# Reshaping a minibinder's interface with an Okeania endonuclease

The target is an endonuclease, or possibly one domain of it, from an unclassified Okeania: MRSKTNKFNAVKTTANGIKFDSKYESQVYLKLRHILRLESIHCHHRAAYLGENGPDKRLCISNAYWRVDFMIKDGSKSLFAIEAKGRFTQPDKFKFLLWELYQNIPLIVVHSERNKPRGLHSSGLVHFLVWEQFNLMSGKDLVELVKVIKNRCRG

The starting design is a minibinder of 89 residues: SRSDEAFLRVVGEAMRLFKREFGPTDDPEEVAEQKELQRALFVRIIVLYDEHGHDDDLTEEELEALAARIMREVDRLIRRFLRLRRRGR

Predicted structure:
């Protein structure tokens, strides 16, 4: 971690001892804490790319997980995930495609207006949301968005 | 970026190797197995690039070493898949 950063290492809100990879991730976390119950927010959750059964049952593939920034859960049940993206890369494009193919819950990708995903659209389970819009949402607004995404996929 | 280009090259190499090892099939069970292997290859490539390739500081030499490491993993997964299919027969 850079000693000059005043966001992550200087922030007194490292709740539960969690270190965040960027100031953007921490801003999304603080917003989520404001609008959802703390116990429902799971940071740095491993999501298997290969579906509900995981990749290791048939091909013994270990370490084949996408570590999502936030998974929102009710008890043990995963409801939806949130990823904070300050910049989009080519691997990100494939990760979103794999999410669409192998996961069964929504992924909301929060990004800034300046760093719009090029060649990527809200479709299926993956939904791109500008930070400024996300920051204005209530918990009820977020739950309603999740329902809209799920209904869109039942088609 | 240079890291993105290296990633795409590795994906391309992995898919060429996959196509060389597996011909087309219309057996639904073989189609499902091949899709699962292809998924596993993509996931492994992405995981290794997430661990090392997000850093814009990587040199060409480091990217080449990462690509070589990833291709060894791809080959290992294909060989493991082929062994499992032989035992299942």
């Amino acid at each position: 971690m850079r000693s000059k950063t005043n966001k992550f290492n200087a922030v007194k809100t490292t709740a539960n001892g969690i270190k965040f990879d960027s100031k953007y991730e921490s801003q999304v976390y603080l917003k989520l804490r404001h609008i959802l119950r703390l116990e429902s927010i799971h940071c740095h959750h491993r999501a298997a790319y290969l579906g509900e059964n995981g990749p290791d049952k048939r091909l013994c593939i270990s370490n084949a997980y996408w570590r999502v920034d936030f998974m929102i859960k009710d008890g043990s049940k995963s409801l939806f995930a949130i990823e904070a993206k300050g910049r989009f890369t080519q691997p990100d494009k494939f990760k979103f495609l794999l999410w669409e193919l192998y996961q069964n819950i929504p992924l909301i990708v929060v990004h800034s207006e300046r760093n719009k995903p090029r060649g990527l659209h809200s479709s299926g389970l993956v939904h791109f949301l500008v930070w400024e819009q996300f920051n204005l949402m209530s918990g009820k607004d977020l739950v309603e968005l999740v329902k809209v995404i799920k209904n869109r996929c039942r088609g | 970026s240079r890291s993105d280009e290296a990633f795409l090259r590795v994906v391309g190499e992995a898919m060429r190797l996959f196509k060389r090892e597996f011909g087309p099939t219309d057996d639904p069970e073989e189609v499902a197995e091949q899709k699962e292997l292809q998924r596993a290859l993509f996931v492994r490539i992405i995981v290794l690039y997430d661990e090392h390739g997000h850093d814009d500081d990587l040199t060409e030499e480091e990217l080449e070493a990462l690509a070589a490491r990833i291709m060894r993993e791809v080959d290992r997964l294909i060989r493991r898949f082929l062994r499992l299919r032989r035992r299942g027969r």

The binder meets the site with three helices. Helix 1 lies against target T89, Q90, P91 and F94. Helix 2 reaches target Y49, L50, A64, F94 and K95, while helix 3 rests on the target loop running from R58 to I61. All structures and changes in binding described here are predictions, not measurements. Each round makes substitutions in the incumbent, the best design so far, and is judged against it.

## The middle of helix 2 and its flanking contacts

Round 1 introduces V43A and I46V, and the variant's predicted affinity probably stays level with that of the starting design. Binder V43 lies against target Y49, L50 and A64, and binder I46 against target F94 and K95. Both substitutions trim hydrophobic side chains, but the variant cannot be placed reliably, so the apparent tolerance is unexplained. The starting design remains the incumbent.

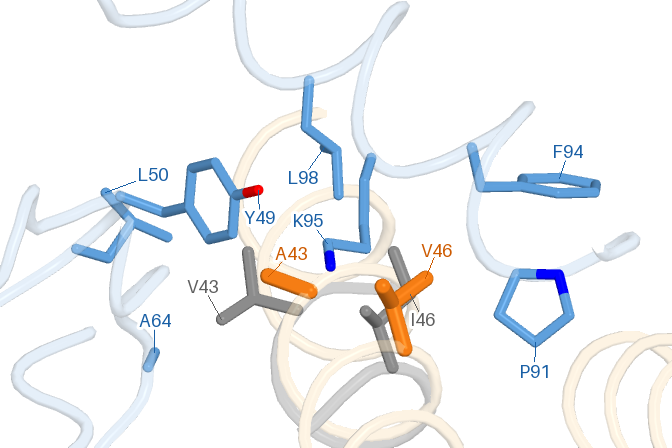
V43A and I46V near target Y49, L50, F94 and K95, with old side chains in gray, new ones in orange and target residues in blue. Each close-up shows one of several predicted models, with close polar atoms joined by dashes; the text counts only contacts that most of the models share.

With V43L and D56W included in round 2, the binder is expected to underperform the incumbent. Leucine adds bulk beside target Y49, and tryptophan cannot keep the salt bridge from binder D56, in a loop, to target R87. Either could be costly, though the variant's binding mode is uncertain. Neither is kept.

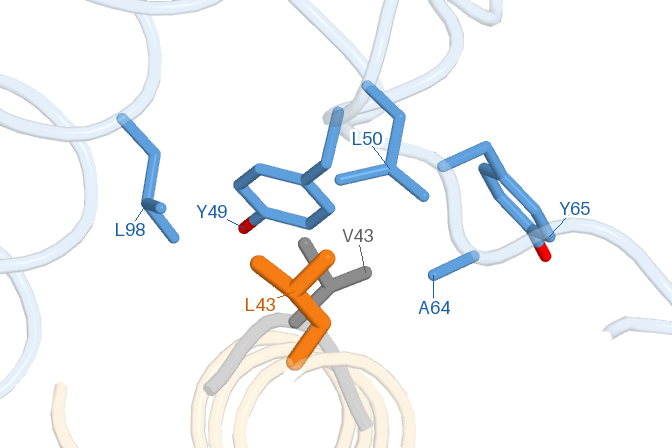
V43L among target Y49, L50, A64 and L98.

Introduced in round 3, L8M and L77M give an improved predicted affinity. On helix 1, L8 touches target Q90, whereas M8 also reaches target F94. On helix 3, M77 keeps the leucine's contact with target I61. Elsewhere, binder F81 gains target R58 and binder V43 loses target L50. Flexible, sulfur-containing methionine often fits well against aromatic rings, which may explain the gain, but neither substitution is tested alone. Both pass into the new incumbent.

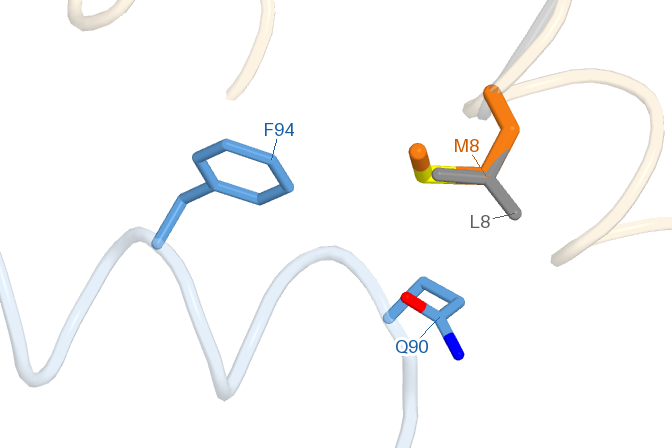
L8M beside target Q90 and F94, with the old binder overlaid on the new pose.

Round 4 sets the A40P and L84Y variant against the incumbent, and its modelled binding is inferior. Binder A40 only grazes target L50, L59 and I61, while P40 settles against L59. Binder Y84 meets target R58 as the leucine does. Other contacts shift, with binder E36 losing target L59 and binder M77 losing target I61. Proline lacks the amide hydrogen that a helix relies on, so it may distort helix 2. The pair is discarded.

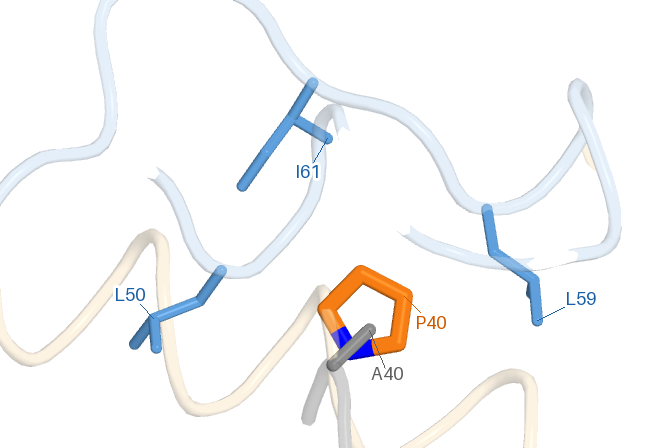
A40P facing target L50, L59 and I61.

In round 5, the A40D and I46V variant's computed affinity sinks far below the incumbent's. No dependable structure emerges. Aspartate would put a charge near hydrophobic target L50, L59 and I61, and valine would shorten the reach toward target F94 and K95. Suspicion leans toward A40D because I46V appears tolerated in round 1, although in a different sequence. The incumbent stands.

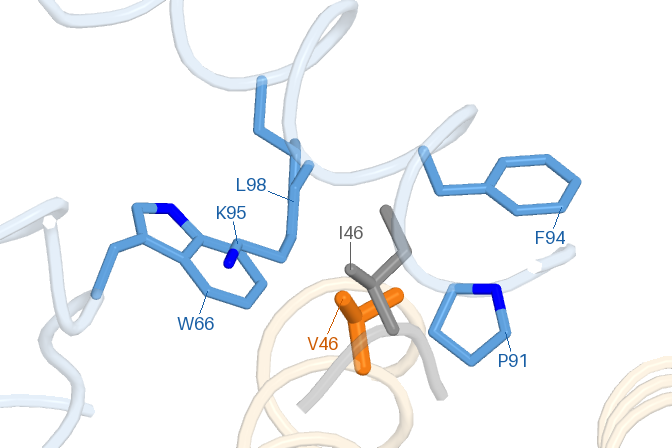
I46V near target P91, F94, K95 and L98.

Carrying I46G and V47A in round 6, the binder is predicted to trail the incumbent badly. Glycine removes the side chain that meets target F94 and K95, and it tends to loosen helices. Alanine shrinks binder V47, which only brushes target N63 and A64. Lost packing and a less stable helix 2 are plausible causes, but the modelled complex is too uncertain to confirm them. Both substitutions are dropped.

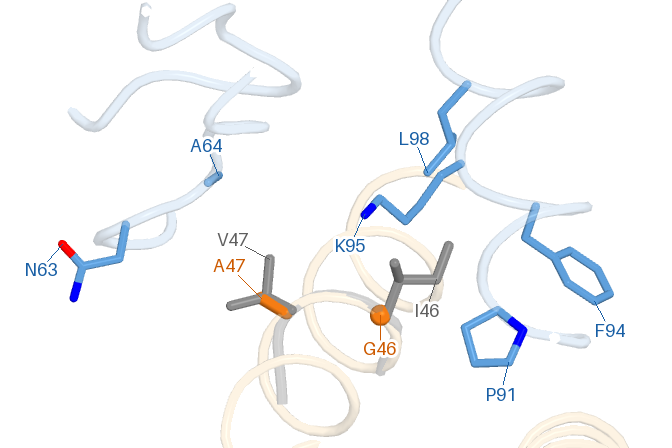
I46G and V47A near target N63, A64, F94 and K95, with the variant overlaid on the earlier design's pose.

## The start of helix 1 and the face of helix 2

Round 7 brings in D4K and F7Y, and predicted affinity is severely compromised. In the incumbent, D4 sits against target T89 and Q90 and hydrogen-bonds to the Q90 backbone, while binder F7 nestles among target Q90, P91 and F94. Lysine reverses the charge, and tyrosine adds a hydroxyl that may be hard to accommodate. The variant has no trustworthy placement and is set aside.

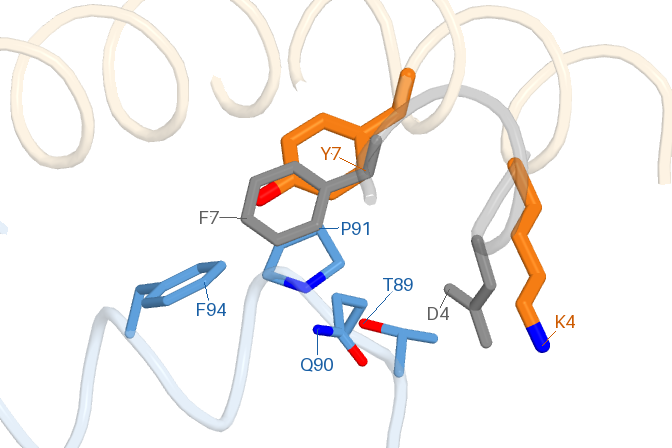
D4K and F7Y beside target T89, Q90, P91 and F94.

When round 8 compares the D4T and F42L variant with the incumbent, its computed binding is far inferior. Threonine may be unable to reproduce the aspartate's hydrogen bond to target Q90, and leucine replaces the ring that binder F42 lays against target F94. With the bound arrangement unresolved, these remain possibilities. Neither substitution is retained.

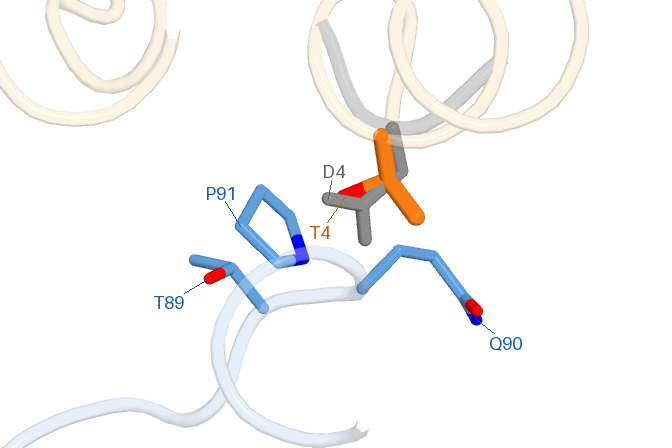
D4T near target T89, Q90 and P91, with the variant superposed on the earlier design's pose.

The D4E and R39F variant of round 9 has a predicted affinity far below the incumbent's. Glutamate keeps the charge at binder position 4 but holds it farther out, while phenylalanine replaces an arginine that rests on target Y102. Again the new contacts are uncertain, and the pair is rejected. The repeated losses suggest that aspartate's length matters as well as its charge, though a second substitution is always involved.

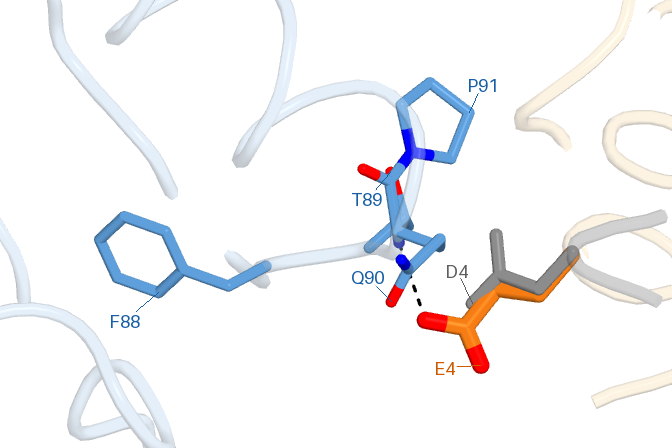
D4E beside target F88, T89, Q90 and P91.

As long as L37F and V43A are included, as in round 10, the binder is expected to underperform the incumbent. Binder L37 contacts target L59, and binder V43 at this stage meets target Y49, I61, A64 and L98. The larger ring might crowd the loop while alanine leaves a gap, but no reliable structure shows this. The incumbent is unchanged.

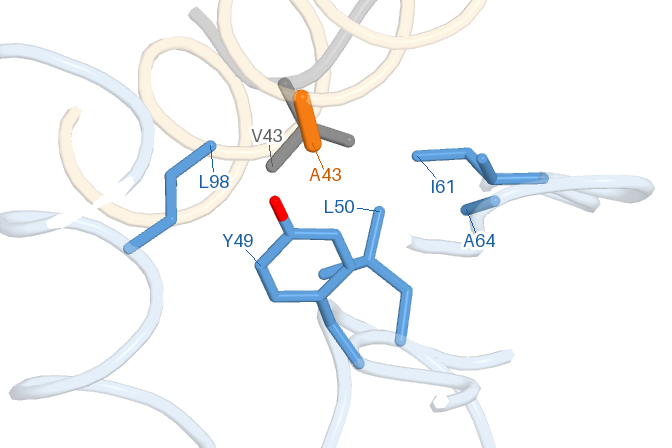
V43A among target Y49, I61, A64 and L98.

## Around target F94 and the rim of the site

Introduced in round 11, F42I and I46L give a greatly improved predicted affinity. Binder I42 keeps the contact with target F94 using a smaller side chain. Binder L46 retains target F94 and K95 and adds Y49 and P91. Binder V11, E36 and R39 also gain target F94, P55 and L101 respectively, although some contacts disappear, including the salt bridge from binder E33 to target R58.

Leucine branches farther from the backbone than isoleucine and is generally more comfortable in a helix. Together with the reduced bulk at position 42, this may let helices 1 and 2 close more snugly around target F94. The gain belongs to the pair, and both are carried forward.

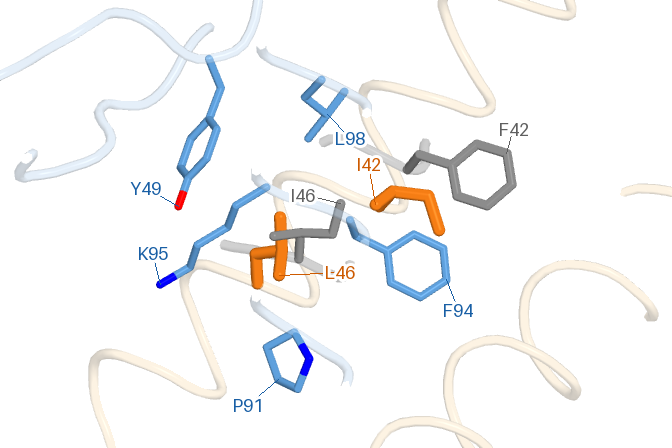
F42I and I46L with target Y49, P91, F94 and K95.

Round 12 sets F7W and E36W against this new incumbent, and modelled binding is far inferior. Binder F7 already fits against target Q90, P91 and F94. Binder E36 lies along target P55 and L59 and hydrogen-bonds to the backbone of target D56. Tryptophan may be too large at either position, though the variant cannot be positioned with confidence. Both substitutions are discarded.

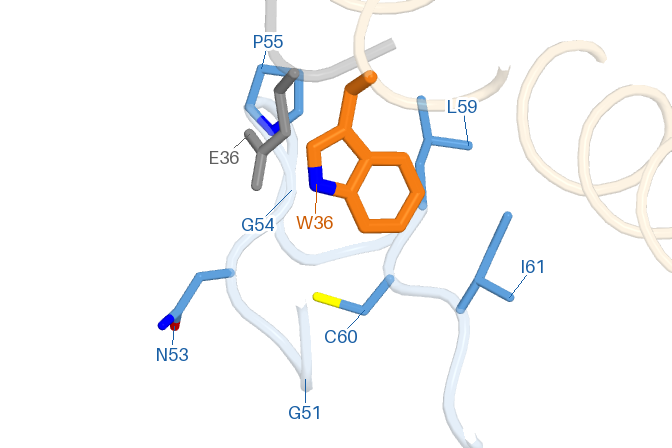
E36W beside target G54, P55, L59 and I61.

In round 13, the M8F and I42F variant's predicted affinity falls far below the incumbent's. Binder M8 and I42 both touch target F94, and M8 also meets target Q90. Rigid rings at both positions could crowd that patch, but the complex is poorly defined. Earlier incumbents accommodate F42, so any cost it carries may depend on its neighbours. M8 and I42 stay.

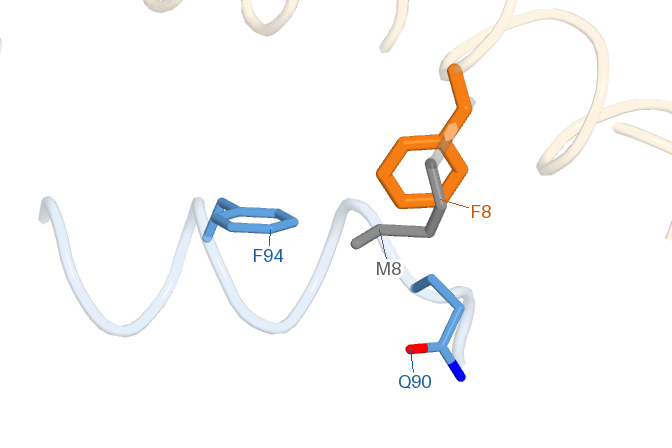
M8F next to target Q90 and F94.

With S1Q and D4Y in round 14, the binder is expected to lag far behind the incumbent. Its terminal S1 scarcely reaches target R87, whereas its D4 hydrogen-bonds to the backbone of target Q90. Exchanging that small carboxylate for a bulky ring seems the likelier cause, although there is no firm structure to inspect. Neither change is kept.

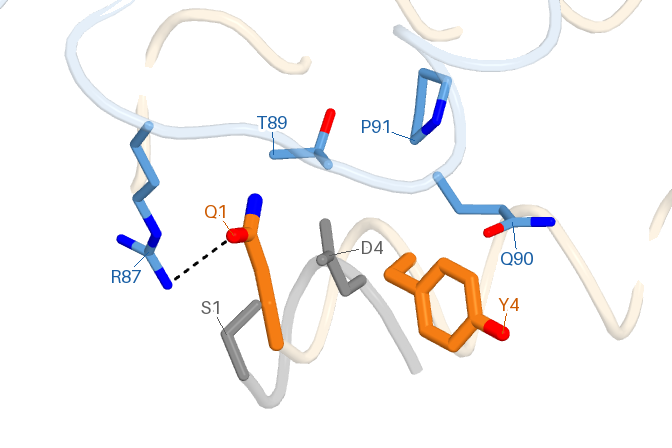
S1Q and D4Y near target R87, T89, Q90 and P91.

## Helix 2 from target Y102 to Y65

Round 15 introduces R39K and V43I, and computed affinity is severely compromised. Binder R39 lies against target L101 and Y102 and hydrogen-bonds to Y102, but K39 merely skims them and loses the bond. Binder I43 keeps the valine's contacts with target Y49, L50 and L98 and adds A64. Further contacts appear elsewhere, including the salt bridge from binder E33 to target R58. The loss of arginine's broad guanidinium group may outweigh these gains, or isoleucine may fit awkwardly. The pair is rejected.

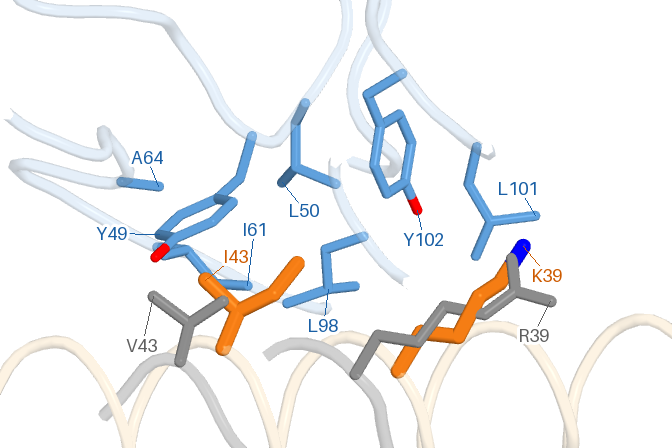
R39K and V43I with target Y49, L50, A64, L101 and Y102.

Set against the incumbent in round 16, the V43A and V47Q variant shows superior predicted binding. Binder A43 keeps target Y49 but gives up L50 and L98. Where binder V47 only brushes target Y49 and A64, Q47 lies against target A64 and Y65 and hydrogen-bonds to the Y65 backbone. Binder R39 gains target L98, binder F81 gains target I61, and binder R44 forms a hydrogen bond to target S62.

Glutamine's length and amide group suit an exposed strand backbone. Since V43A brings no gain with its partners in rounds 1 and 10, the benefit plausibly comes from Q47 or from the combination. Both enter the incumbent.

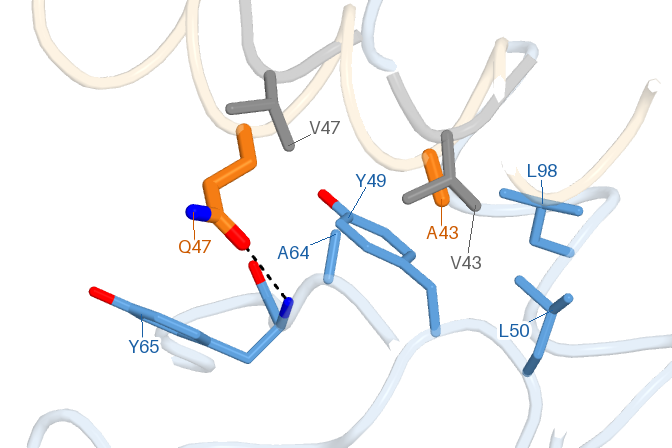
V43A and V47Q with target Y49, L50, A64, Y65 and L98.

In round 17, the R39F and A40Q variant's predicted affinity probably stays level with the incumbent's. Binder F39 preserves the contacts with target L98, L101 and Y102 but loses the hydrogen bond to Y102. In place of a marginal alanine contact, binder Q40 meets target L50 and P55 and hydrogen-bonds to the backbone of target L59, I61 and S62. Binder R80 gains target I61, while binder R44 loses its bond to target S62. Gains and losses may cancel, and the incumbent is retained.

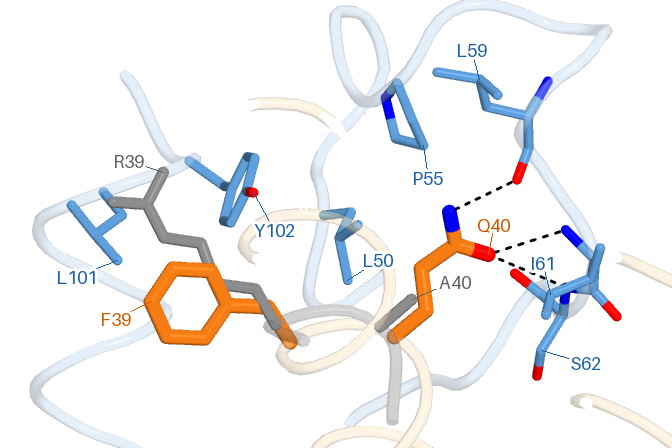
R39F and A40Q with target L50, P55, L59, I61, S62 and Y102.

## The interface as a whole

The best design comes from round 16 and carries L8M, F42I, V43A, I46L, V47Q and L77M. It is predicted to bind far better than the starting design, with a confidently modelled interface.

Its sequence is: SRSDEAFMRVVGEAMRLFKREFGPTDDPEEVAEQKELQRALIARILQLYDEHGHDDDLTEEELEALAARIMREVDRMIRRFLRLRRRGR

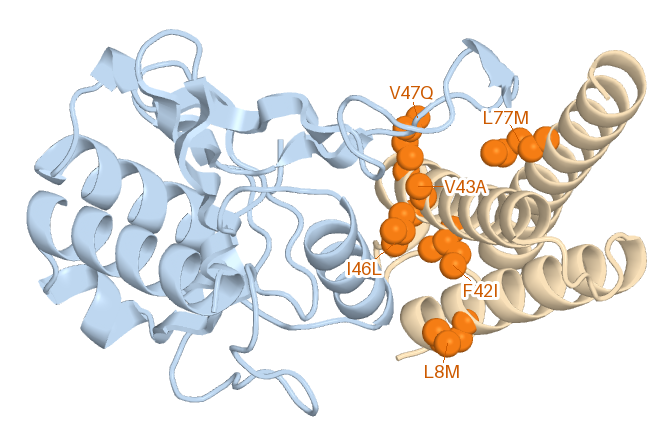
The final complex, with the target in pale blue, the binder in pale orange and side chains that differ from the start as orange spheres.

The predictions favor a closely fitted hydrophobic cluster around target F94, supplied by binder F7, M8, V11, I42 and L46. Apart from F7, these side chains are nonaromatic and of moderate size. A small A43 suffices against target Y49 when paired with Q47, while binder E36, L37, F81 and L84 cover the target loop from P55 to I61.

Around this core, the favored design holds polar groups at suitable reach: aspartate at binder position 4 for the target Q90 backbone, glutamine at 47 for the target Y65 backbone, and arginine at 39 for target Y102. Phenylalanine at 39 is tolerated alongside Q40. Binder R44 bonds to target S62, and binder D50 pairs with target K95, though neither is varied.

The predictions disfavor variants that replace binder D4, enlarge F7, put a ring at 8 or 36, place proline or aspartate at 40, or strip position 46 to glycine. Even the conservative pair R39K and V43I fares poorly. Because every substitution has a partner, these cautions apply most firmly to the combinations tried. Overall, the predictions favor side chains matched in shape and reach over added bulk.